Designing a minibinder against an Acidobacteriota CoA pyrophosphatase

The starting design is a 65-residue, three-helix minibinder set against CoA pyrophosphatase from an Acidobacteriota bacterium. Every structure and outcome here reflects how a structure prediction model sees the interface, and none is a laboratory measurement.

Target sequence: MFDDHALTRLRSILASRPAIEITAPQHRRACVLIPLVRKNGAWSILFTKRSENLAAHSGQVAFPGGGVEDGETLEQAAIREADEEVGIPPRDVELIGRLDDVITHSGFLVAPFAGVIHEPLEYVIQESEVVEVFEVPVEALLDMSNPEVRYVPFRAKQYPAYFYHYGPYEIWGLTGRMLKAFLDLVWQAV

Starting binder: NELEKIAQKAWKALAEYSKYGKDENKEKAKDELEELLDYLEKLDPNDPYVKYLRDFAVEFIFDLQ

Backbone model:
């Protein structure tokens, strides 16, 4: 059960764990926020569904995030993008740790940050980039039915791919990888 | 340091595929990911960095078909 005690342990785990940071000079810098929100006494993770108007990631489920601008830190970029895309005020965001770097299909080196969102009242969606926001209870992601494992053939070998399901939503690909990495730490906390 | 050289070649090939999008870039990226995965098989699978690189490489294989 992921309760407030588990969250306290997760903060400790993230504080003592050095994130893997890689050097990828051909990639542009970006950040995402993995937002923990409290809903009806339980913790959930906030996701976005990207606008069909975007050339590269049309209709994909993603964490809030985007490119790092000149003169800002990685942390500042993560918080700014969450505000711009879904209206989370920067004062409501408590970053609790950094996760391992990932490289995107679209040429970005991404720093993921886990954050606790204090007192979110109402999301304000930037409709040019985001079609929908939705929340998934952490307990649903930890359920024994998740993740679904599919095997992908590559060069005469098989490799596992992970899919998280909740209602009509399917979380996979890069977002699914970041989610799995985060949930592996959540499992250490419960 | 050999693992880092192999990993860097993979990152570069993925960046070039992202930028140019040609079939030759895709095949180069697949070749570099295969070399990385083959090298990782020689190492301790419980090493956190080995696991990290393997999970990374596997995700891109899914995207590259």

Binder helix 1 lies along the target's I22–Q26 and H105–G107 stretches. Helix 2 covers target F154 and presents acidic side chains to target R155 and K157. Helix 3 spans the site, from target I20 across I103 to L174 and Y159. Each design below mutates the running best, initially this starting binder, and is compared with it.

1. E34R makes predicted binding much weaker. In helix 2, the glutamate forms a salt bridge with target R155, whereas the arginine keeps only the contact with target F154. Binder E27 also loses its bridge to R155, although D38 gains one. Placing a positive charge beside another probably explains the cost.

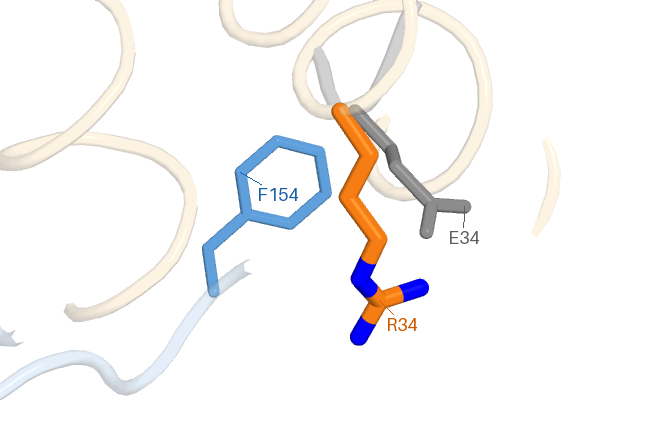
E34R near target F154, with the old binder overlaid on the new pose; in close-ups the old side chain is gray, the new one orange and target residues blue. The close-ups each come from a single predicted structure, whose polar contacts are dashed; the description keeps to bonds found in a majority of the models.

2. With V58K, predicted binding is about the same. This helix 3 position still touches target Y159 and now reaches P160, while binder E59 loses a hydrogen bond to the backbone of target L174. Lysine's hydrocarbon stem may stand in for valine.

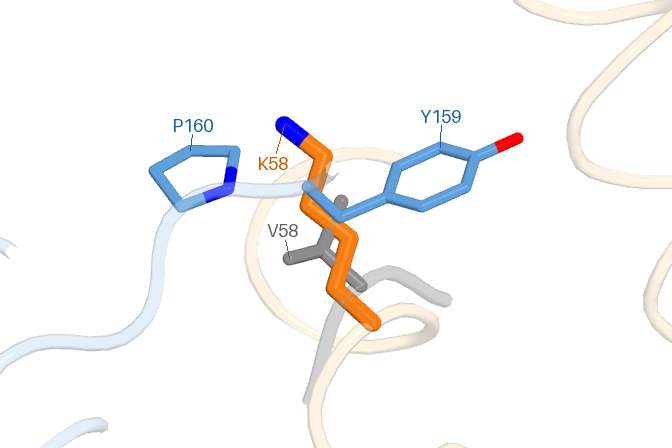
V58K with target Y159 and P160.

3. S18H/F56Y is expected to bind about as well as the running best. In helix 1, histidine keeps serine's hydrogen bonds to the target backbone at H105 and S106, but not G107. In helix 3, tyrosine trades target I103 for V102, L174 and R177, with no evident net benefit.

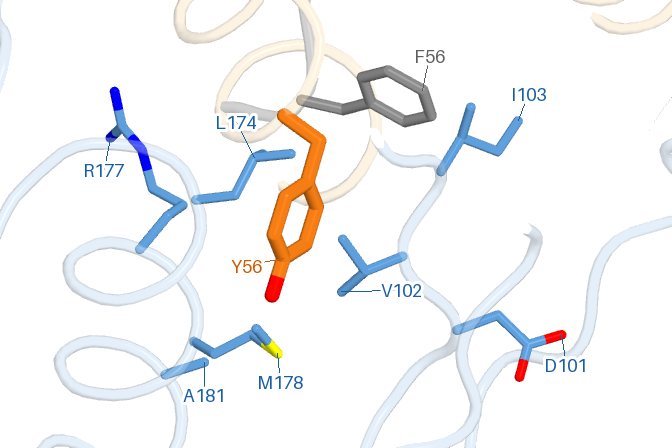
F56Y amid target D101–I103, L174, R177, M178 and A181.

4. A15T/K30Q leaves predicted binding essentially unchanged. Threonine replaces alanine's contact with target Q26 with a hydrogen bond to target H27. Glutamine stays against target F154 and adds a hydrogen bond to R155. Helix 1 loses other contacts, which may offset these gains.

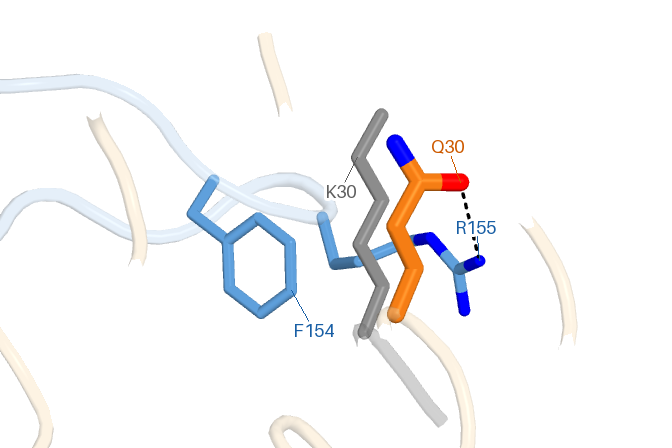
K30Q beside target F154 and R155.

5. For F56L/V58L, predicted binding holds steady. The binder settles into a different position, with L56 meeting target H105 instead of I103 and L58 still on target Y159. Binder W11 leaves target I22 and I103, while helix 2 makes new contacts with target R155.

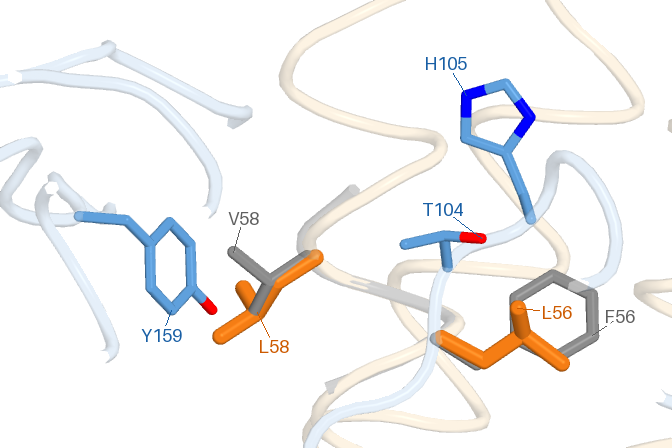
F56L/V58L with target T104, H105 and Y159, the old binder overlaid on the new pose.

6. I61V makes no appreciable difference to predicted binding. Valine, one carbon smaller, touches target F154 and Y159 just as isoleucine does, so that carbon seems dispensable. The starting design remains the running best.

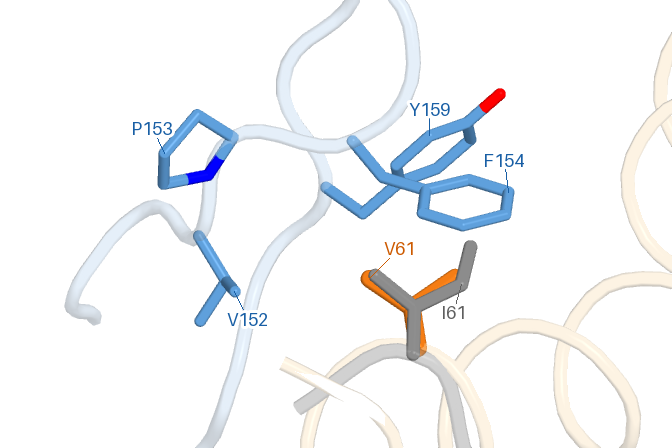
I61V near target V152–F154 and Y159.

7. Y52L is expected to be a stronger binder and becomes the running best. Leucine in helix 3 keeps tyrosine's contacts with target I20, I22 and D100, but gives up D101, including a backbone hydrogen bond. Helix 1 also sheds contacts, so contacts alone do not explain the gain. A compact aliphatic side chain may simply fit better beside the target's isoleucines.

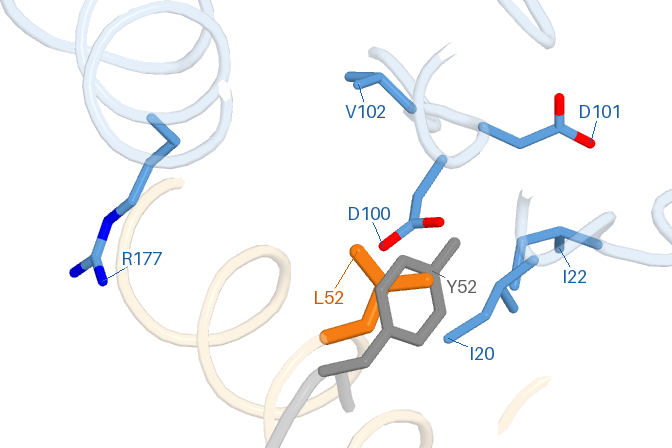
Y52L with target I20, I22, D100–V102 and R177.

8. Predicted binding is much weaker with S18Y/Y49D. Tyrosine 18 rests against target H105 and S106 without serine's hydrogen bond to the H105 backbone. Aspartate 49 hardly reaches target I20, which the old tyrosine covered. Either the lost hydrogen bond or the lost hydrophobic cover could be responsible, and this pair cannot separate them.

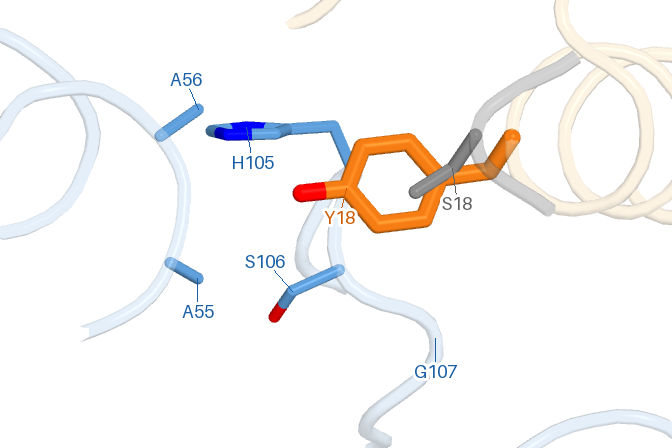
S18Y near target A55, A56 and H105–G107.

9. E59I gives stronger predicted binding and is carried forward alongside Y52L. In the running best, this helix 3 glutamate touches target G173, L174 and R177 and forms a salt bridge with the arginine. Isoleucine meets the same residues without the bridge, and binder F56 gains contact with L174. The spot apparently favors hydrophobic packing over a charge pair, perhaps because burying a carboxylate strips away its water.

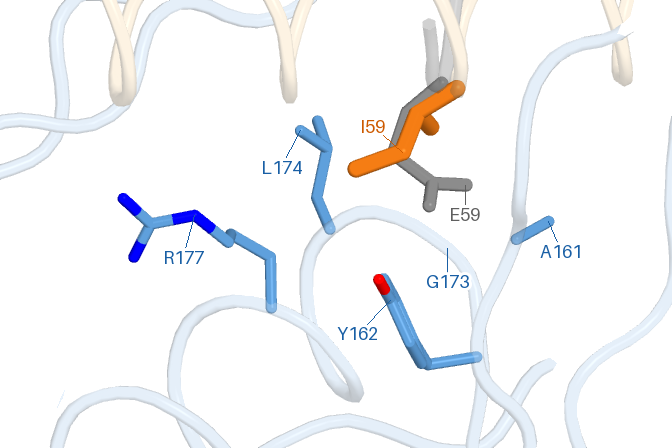
E59I among target A161, Y162, G173, L174 and R177.

10. L14K/F56L produces little change in predicted binding. In helix 1, lysine largely gives up leucine's contact with target H105, while binder S18 gains a hydrogen bond to that residue's backbone. Of the phenylalanine's target partners, I22, V102, I103 and L174, leucine 56 retains only V102. The large ring appears unnecessary.

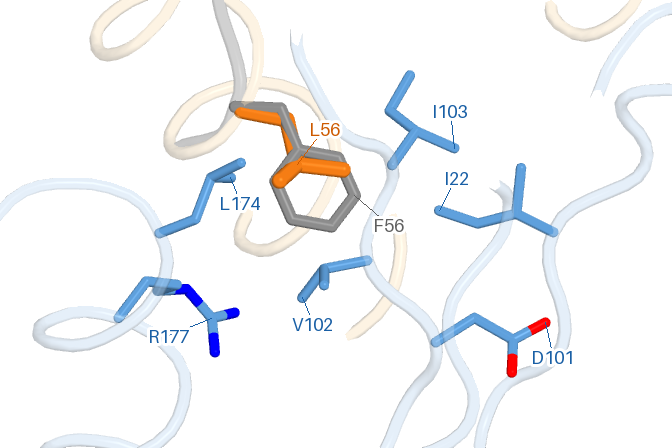
F56L with target I22, D101–I103, L174 and R177.

11. After P48D, predicted binding stays much as it was. Proline and aspartate alike only graze target I20, suggesting that this helix 3 position lies at the margin of the interface.

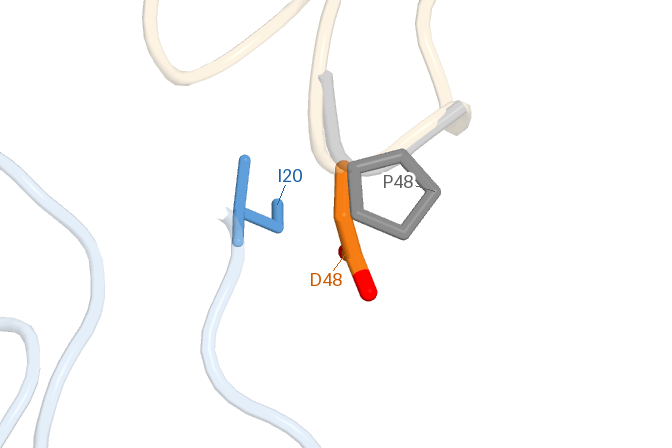
P48D near target I20.

12. E34D is expected to be neither a stronger nor a weaker binder. The shorter acid keeps the contact with target F154 and the salt bridge to R155, although binder E27 loses its own bridge. Set beside E34R, this suggests that charge matters more here than length.

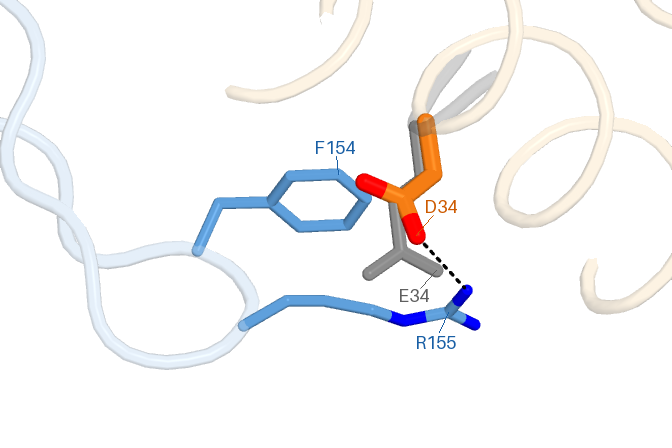
E34D beside target F154 and R155.

13. I59D is expected to be a much weaker binder. Aspartate forms a salt bridge with target R177 but loses isoleucine's contacts with G173 and L174. Both acids seen here pair with R177 and both fare worse than isoleucine, which supports the inference that covering the hydrophobic patch matters more.

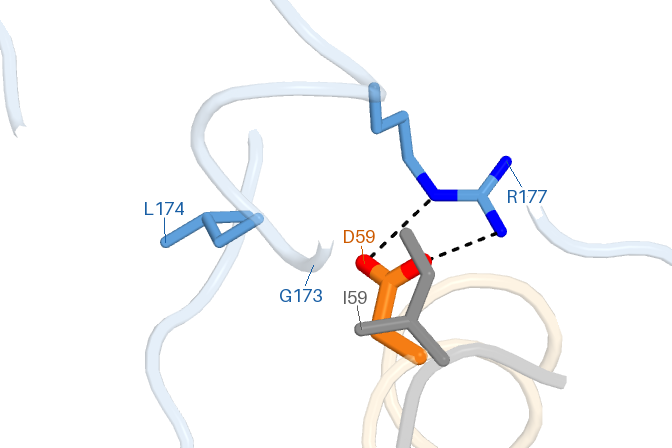
I59D with target G173, L174 and R177.

14. With D31G/F60K, predicted binding is weaker. Glycine removes a salt bridge to target R155 and may loosen helix 2. In helix 3, phenylalanine lies against target I103, T104, H105 and L174, whereas lysine keeps only H105. The binder also repositions, and its E27 loses R155. Either mutation could account for the decline.

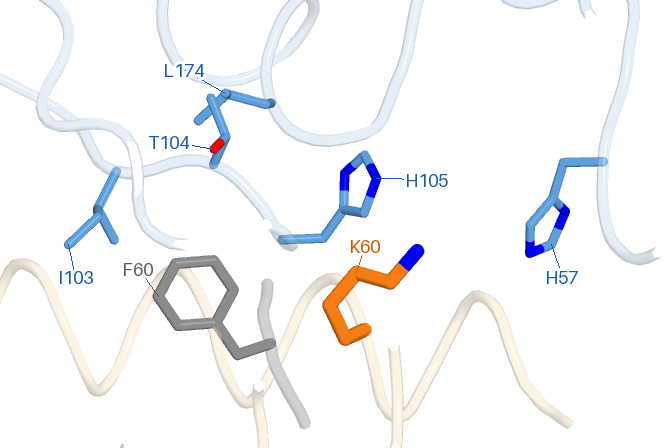
F60K near target H57, I103–H105 and L174.

15. W11F/F56I makes predicted binding stronger, and both mutations join the running best. In helix 1, phenylalanine keeps tryptophan's contact with target I103 and adds I22. Isoleucine 56 retains only target V102, as leucine does in design 10. Binder L33 and I61 gain contacts with target F154 and V152, respectively. The smaller side chains may let the helices seat better, but neither mutation can be credited alone.

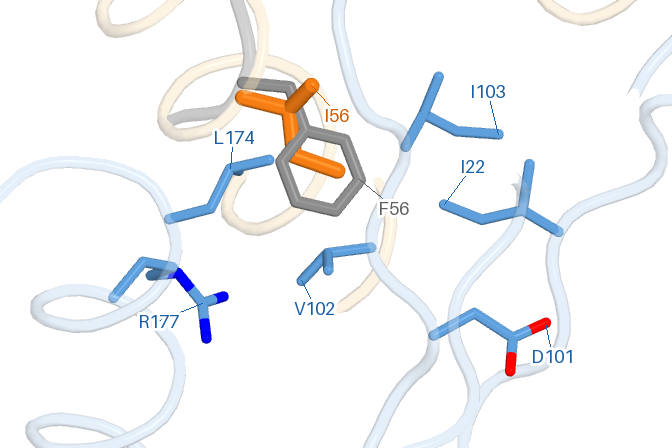
F56I with target I22, D101–I103, L174 and R177.

16. V58T/F60H leaves predicted binding roughly level. Threonine maintains valine's contact with target Y159. Histidine stays against target T104 and H105, and replaces phenylalanine's packing against I103 with a hydrogen bond to its backbone. A polar ring seems acceptable here, at least in this pairing.

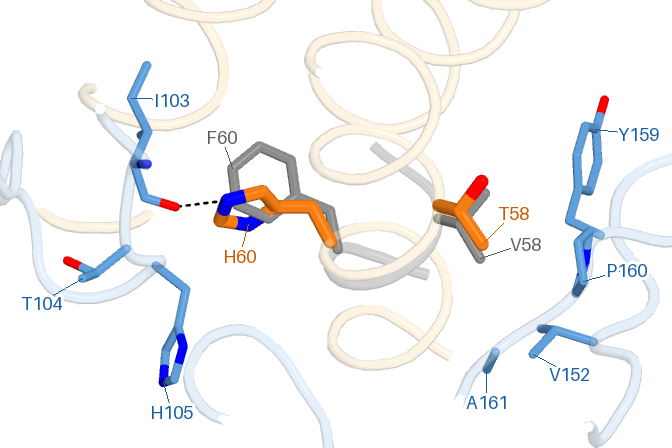
V58T/F60H with target I103–H105, V152 and Y159–A161.

The best design overall is design 15, carrying W11F/Y52L/F56I/E59I. It is expected to be a much stronger binder than the starting design, and its interface is predicted with confidence.

Final binder: NELEKIAQKAFKALAEYSKYGKDENKEKAKDELEELLDYLEKLDPNDPYVKLLRDIAVIFIFDLQ

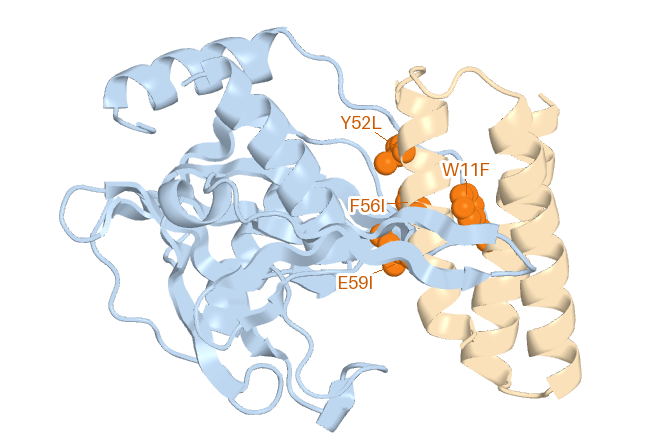
The final complex, with the target pale blue, the binder pale orange and side chains that differ from the start as orange spheres.

The predictions favor a hydrophobic helix 3 flanked by an acidic helix 2. The clearest preferences are isoleucine at binder position 59, against target G173 and L174, and leucine over tyrosine at 52, against target I20 and I22. Binder F11 and I56 are favored as a pair beside target I22, V102 and I103. A ring at 60 covers target I103–H105, while binder I61 (or valine) and F62 meet the target strands around V152, F154 and A161.

On helix 2, the predictions favor an acid of either length at 34, facing target R155. Binder E27 and D31 share that arginine, and D38 and E41 pair with target K157. Binder positions 48 and 58 appear tolerant. The changes to avoid are arginine at 34, an acid at 59 (especially aspartate), and the combinations S18Y/Y49D and D31G/F60K.